Variants of a nanobody against a HicB-like antitoxin

The target was the HicB-like antitoxin of toxin-antitoxin system domain-containing protein from Bacteria candidate phyla.

Target sequence: MAHQKTVLDYRVILKPDKHSGSDKPCYSAFCPTLGLVDDGDTPEEALKNIKNTIRFHLQCLQQENKDIPADRPNEELITITQVPFPLNPLSRLAI

Starting nanobody sequence: EVQLLESGGGLVQPGGSLRLSCAASGFTISKYPLSWVRQAPGKGPEWVSGIARPSGITYYADSVKGRFTISRDNSKNTLYLQMNSLRAEDTAVYYCARWDSDTETPPSGYRGQGTLVTVSS

All structures and effects on binding described here came from computation, not from experiment.

Upon p.Arg53Tyr/p.Tyr59Asp in the binder's CDR2 (numbered sequentially along the chain), the complex was predicted to form less readily. Arg53 had made a salt bridge with target Asp38, while Tyr59 had lain against target Phe56, His57, Cys60 and Glu64 and hydrogen-bonded to His57. The variant could not be placed reliably, but losing a charge pair and bringing a carboxylate toward Glu64 were both plausible costs. The starting sequence remained the working design.

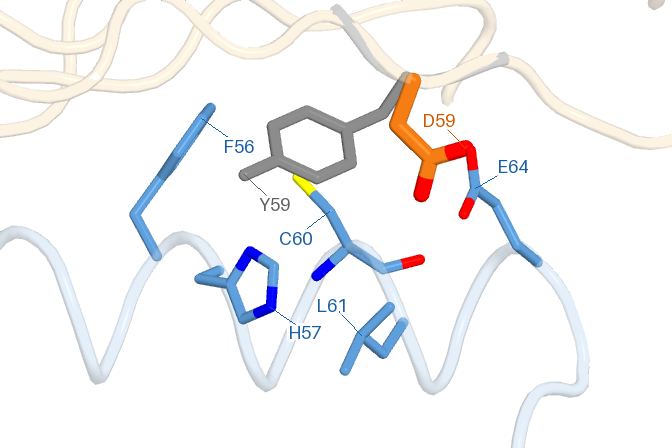
The p.Tyr59Asp mutation overlaid on the earlier pose, with the old side chain gray, the new one orange, and target Phe56, His57, Cys60 and Glu64 blue. Dashes in these pictures mark polar contacts in a single prediction; only those that persist from model to model count as bonds in the text.

The pair p.Ile51Arg/p.Trp99Arg seemed to hurt predicted binding and was dropped. Binder Ile51 had only grazed target Phe56, whereas Trp99 in CDR3 had rested on target Arg55 and Phe56. No dependable pose emerged, although added positive charge may have suited this aromatic and basic patch poorly.

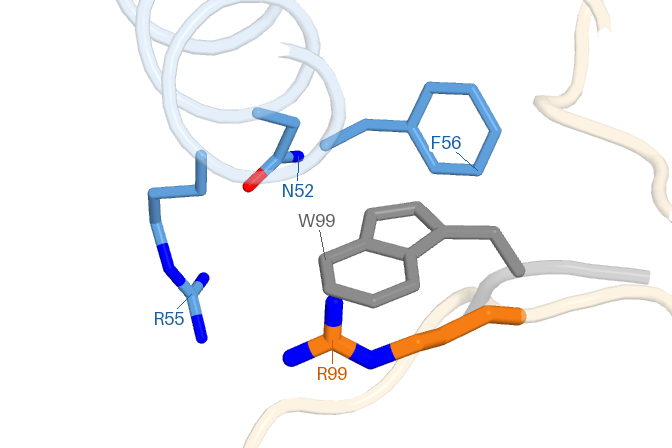
The p.Trp99Arg mutation overlaid on the earlier pose, beside target Asn52, Arg55 and Phe56.

With p.Ala52Ile in the binder, predicted binding improved greatly. The alanine in CDR2 had reached only target Phe56, but isoleucine also met Thr53 and His57 on the same helix. The larger hydrophobic side chain probably filled spare room, outweighing the loss of backbone hydrogen bonds to target Thr53 and Arg55 and of contact between binder Trp47 and target Cys60. This became the working design.

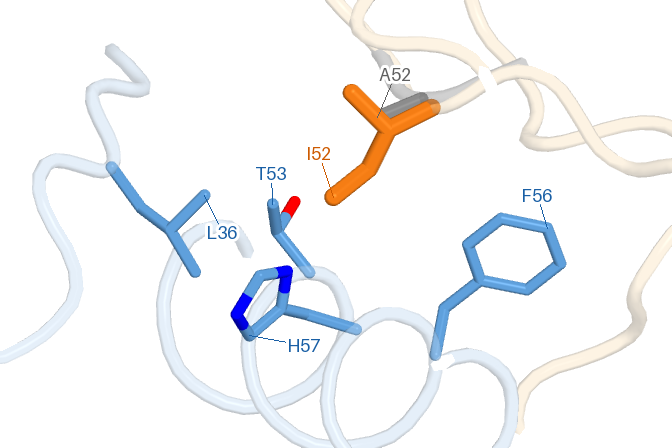
The p.Ala52Ile mutation among target Leu36, Thr53, Phe56 and His57.

Variant p.Leu34His/p.Thr103Ser showed a gain in computed affinity. Binder residue 34 in CDR1 hardly met target Phe56 in either form. In CDR3, Thr103 had held no stable contact in the working design, whereas Ser103 made a backbone hydrogen bond to target Arg55. Binder Trp47 also recovered target Cys60, and binder Trp99 added contact with target Asn52 and a hydrogen bond to Gln59. The loops may have settled more favorably, though neither mutation could be credited alone. Both were carried forward.

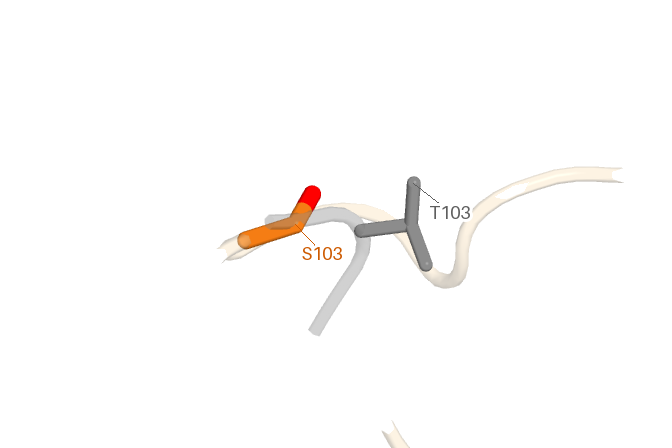
The p.Thr103Ser mutation, with no target residue near enough to be drawn.

After p.Trp99Tyr, the predicted affinity was about the same. Tyrosine lay against target Phe56 and Gln59, but lacked tryptophan's contacts with Asn52 and Arg55 and its hydrogen bond to Gln59. Those extra interactions apparently added little on balance. The working design kept Trp99.

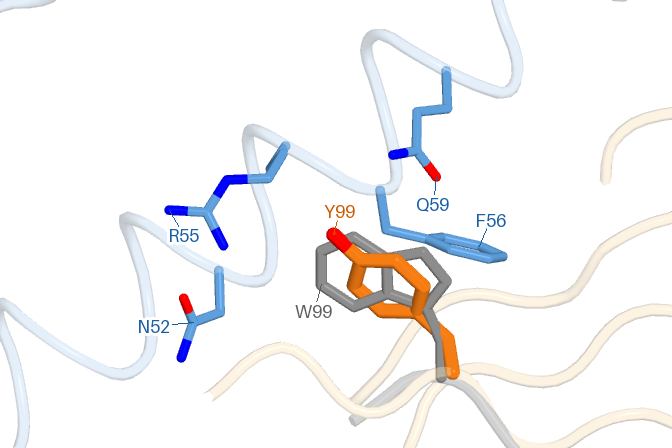
The p.Trp99Tyr mutation beside target Asn52, Arg55, Phe56 and Gln59.

The binder next received p.Gly50Tyr/p.Ile57Leu, and the outcome was a steep decline in predicted binding. In CDR2, Gly50 had only brushed target Phe56, and Ile57 target Leu36. The variant had no trustworthy placement and was set aside. A tyrosine ring may have found no room where glycine had been, but its effect could not be separated from that of the leucine.

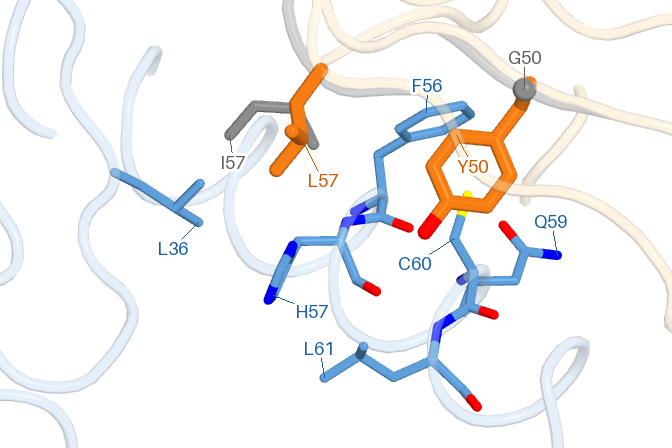
The p.Gly50Tyr/p.Ile57Leu mutations overlaid on the earlier pose, near target Leu36, Phe56, His57 and Cys60.

Upon p.Ile52Phe/p.Ser103Asp, the complex was expected to form far less readily. Binder Ile52 had fitted against target Thr53, Phe56 and His57, and binder Ser103 had made its backbone hydrogen bond to target Arg55. The new contacts were too uncertain to read. Phenylalanine might have overfilled the site, or aspartate might have disturbed CDR3. Neither was kept.

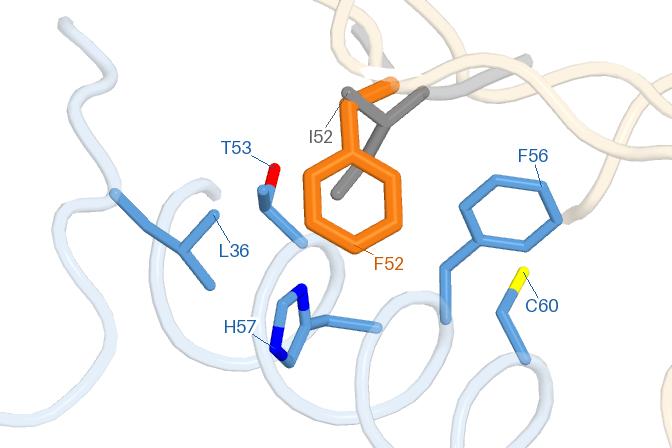
The p.Ile52Phe mutation among target Leu36, Thr53, Phe56, His57 and Cys60.

The mutation p.Trp99Asn seemed not to matter for predicted binding. Of tryptophan's partners, asparagine retained only target Phe56, and binder Ser103 lost its backbone hydrogen bond to target Arg55. Together with the tyrosine result, this suggested that position 99 did not need a large ring. The working design was unchanged.

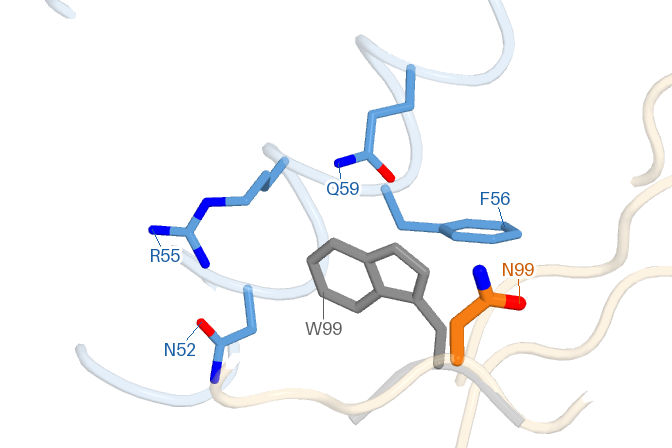
The p.Trp99Asn mutation beside target Asn52, Arg55, Phe56 and Gln59.

With p.Pro33Ser/p.Ser101Pro in the binder, modelled binding improved. Ser33 in CDR1 lay against target Phe56, as proline had. Pro101 in CDR3 preserved contact with target Asn52 and added a backbone hydrogen bond to Arg55, while binder Ser103 lost its bond to that arginine and binder Tyr59 left target Phe56. Since proline restricts the backbone, either mutation could have adjusted the shape of its loop. Both entered the working design.

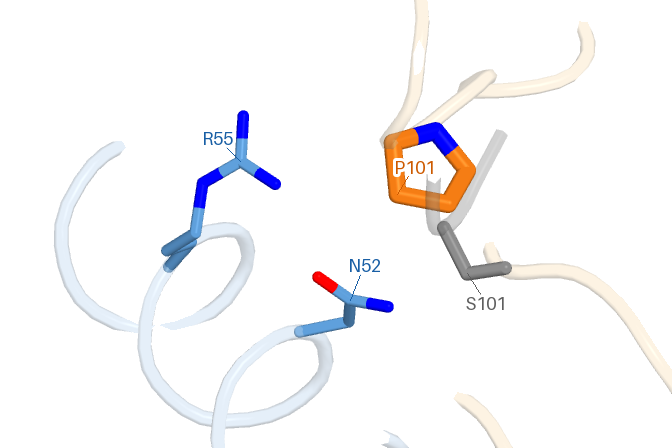
The p.Ser101Pro mutation beside target Asn52 and Arg55.

Variant p.Ser33Phe showed a loss in predicted affinity and was discarded. Serine had contacted only target Phe56, whereas phenylalanine reached Asn52 and Thr53 as well. Wider contact was therefore no guarantee of a better fit, and the ring perhaps crowded these polar residues of the helix.

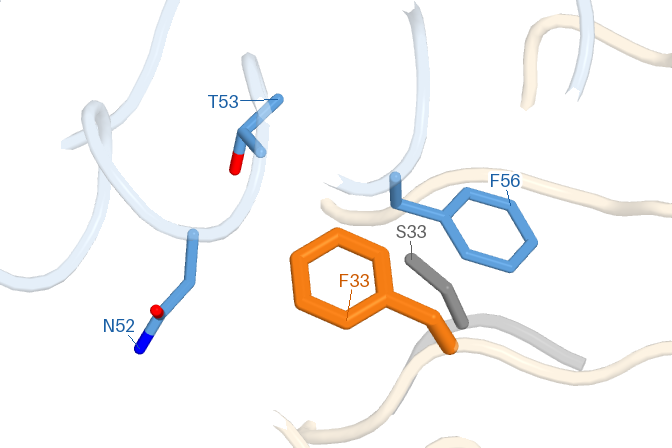
The p.Ser33Phe mutation beside target Asn52, Thr53 and Phe56.

After the reversion p.Pro101Ser, the computed affinity was essentially unchanged. Serine stayed against target Asn52 and hydrogen-bonded to it, replacing the backbone bond to Arg55. Binder Asp102 gained a salt bridge with target Lys48 and binder Tyr59 returned to target Phe56, but binder Trp99 lost its contact with target Asn52 and its bond to Gln59. Pro101 was retained, although the result pointed to Ser33 as the likelier source of their joint gain.

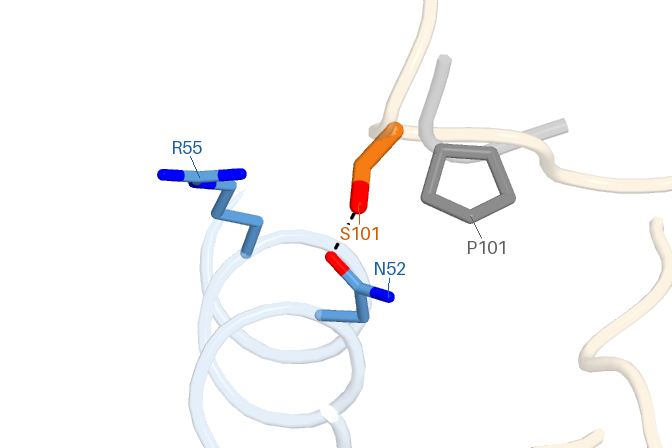
The p.Pro101Ser mutation beside target Asn52 and Arg55.

The next design carried p.Arg53Ser/p.Ser55Asp, and predicted binding declined. Binder Ser53 kept the backbone hydrogen bond to target Thr53 that arginine made in this comparison, but lost the salt bridge with target Asp38. Binder Ser55 had skimmed target Val37, and aspartate made similarly faint contact along the strand from Gly35 to Val37. Removing a positive charge and adding a negative one probably suited this acidic strand poorly. The pair was not adopted.

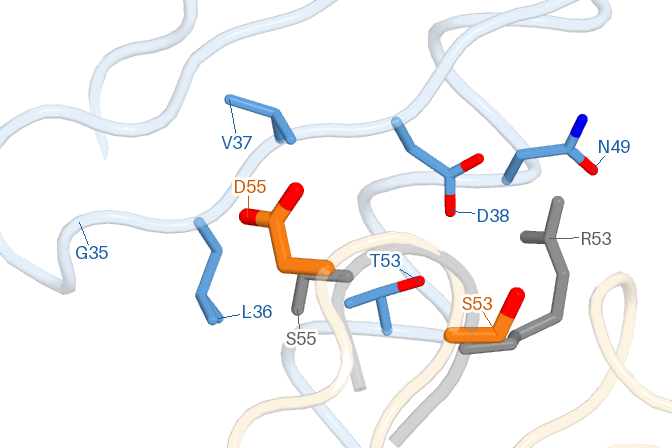
The p.Arg53Ser/p.Ser55Asp mutations near target Gly35, Leu36, Val37, Asp38 and Thr53.

Upon p.Ile51Trp, the complex was predicted to form about as readily as before. Both side chains made only marginal contact with target Phe56, so the added bulk presumably lay away from the interface. Ile51 stayed in the working design.

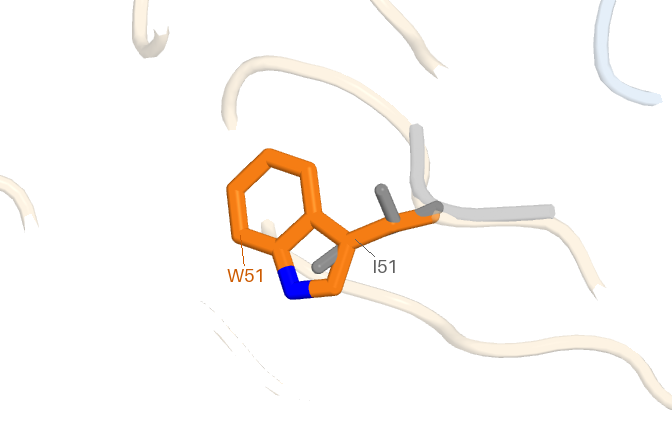
The p.Ile51Trp mutation, with no target residue near enough to be drawn.

The pair p.Ile57Val/p.Tyr59Trp seemed to hurt predicted binding severely and was rejected. Binder Ile57 had lain at the fringe of target Gly35 and Leu36, while binder Tyr59 had hydrogen-bonded to target His57 and rested on it, Cys60 and Glu64. The variant's pose was unreliable. Tryptophan is larger than tyrosine and lacks its hydroxyl, which could explain the loss, but a contribution from valine could not be excluded.

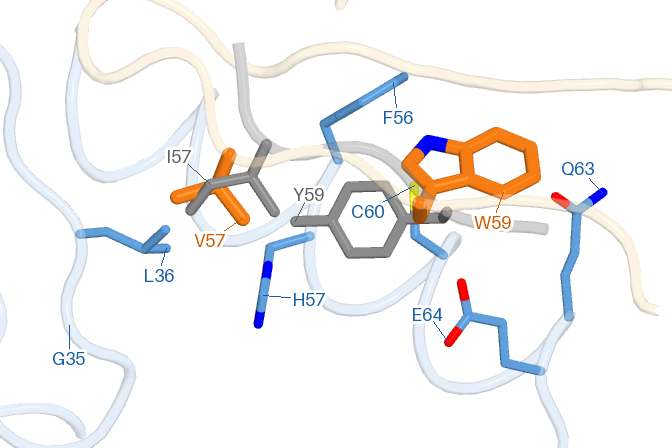
The p.Ile57Val/p.Tyr59Trp mutations near target Gly35, Leu36, Phe56, His57, Cys60 and Glu64.

With p.Pro107Tyr in the binder, predicted binding improved. The CDR3 proline had made no lasting target contact, and tyrosine only just reached target Gln63. Elsewhere, binder Ser103 gained backbone hydrogen bonds to target Arg55 and Gln59, and binder Tyr59 regained target Phe56. The benefit was thus probably indirect, perhaps because the loop could settle against the helix once this proline was gone. The mutation was carried forward.

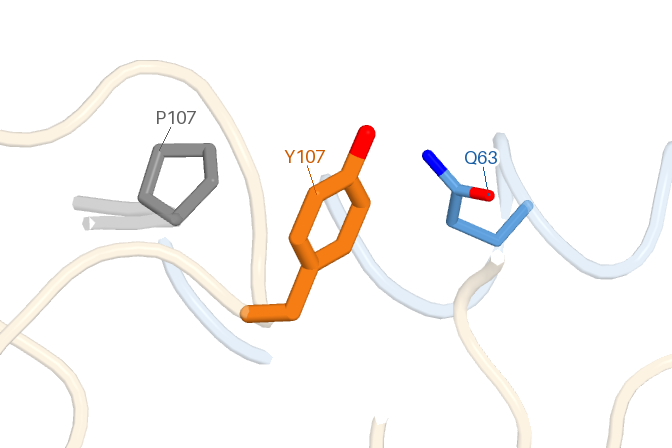
The p.Pro107Tyr mutation near target Gln63, with the earlier binder overlaid on the new pose.

Variant p.Ser33Tyr/p.Trp99Gln showed a loss in computed affinity and was not kept. Binder Tyr33 extended beyond target Phe56 to Asn52 and Thr53, hydrogen-bonding to the threonine's backbone and side chain. Binder Gln99 preserved contact with target Phe56 and the bond to Gln59, but gave up Asn52 and Arg55. Because position 99 had tolerated smaller residues and phenylalanine alone had been unfavorable at 33, bulk at 33 was the likelier cause.

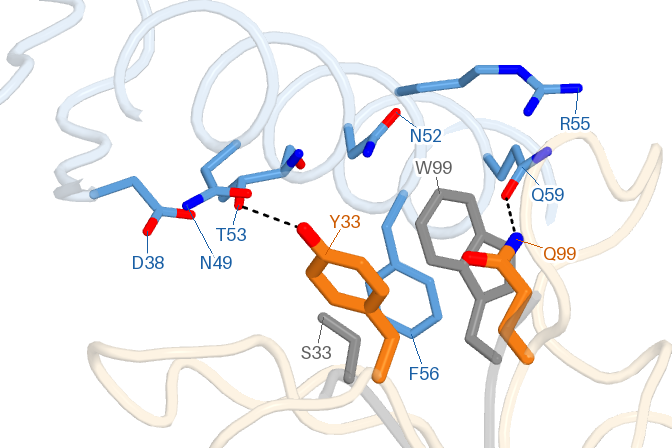
The p.Ser33Tyr/p.Trp99Gln mutations near target Asn52, Thr53, Arg55, Phe56 and Gln59.

The best design overall carried p.Pro33Ser/p.Leu34His/p.Ala52Ile/p.Ser101Pro/p.Thr103Ser/p.Pro107Tyr. It was predicted to bind far better than the starting nanobody, and its interface was modelled with confidence.

Final sequence: EVQLLESGGGLVQPGGSLRLSCAASGFTISKYSHSWVRQAPGKGPEWVSGIIRPSGITYYADSVKGRFTISRDNSKNTLYLQMNSLRAEDTAVYYCARWDPDSETPYSGYRGQGTLVTVSS

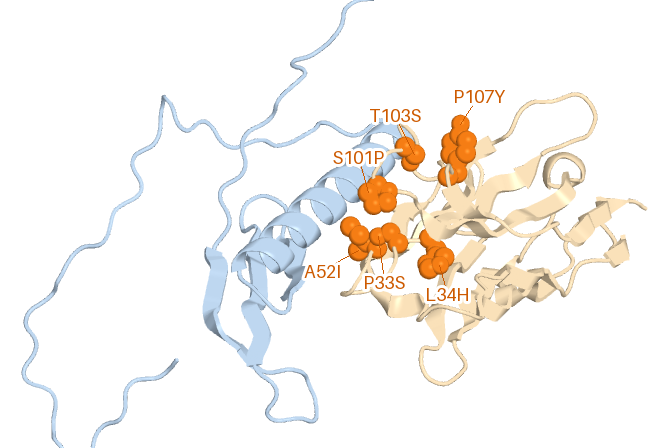
The whole final complex, with the target pale blue, the binder pale orange, and side chains that differ from the start as orange spheres.

The predictions favored a binder that covered the target helix from Asn52 to Glu64, centered on Phe56. The clearest preferences in the binder were a medium-sized hydrophobic isoleucine at 52 and a small serine at 33. Binder Trp47, Tyr59 and Pro106 supplied rings around target Cys60, and binder Arg53 offered a positive charge to target Asp38, although none of these was tested alone. In CDR3, the favored design combined Ser103 and Tyr107 with backbone hydrogen bonds to target Arg55 and Gln59. Binder position 99 accepted tryptophan, tyrosine or asparagine, and 101 accepted proline or serine.

The predictions disfavored aromatic residues at binder position 33, even when they added contacts. On the weaker evidence of paired mutations, they also argued against large rings at 50 and 52, arginines at 51 and 99, replacement of Tyr59, and a more negative CDR2 facing target Asp38.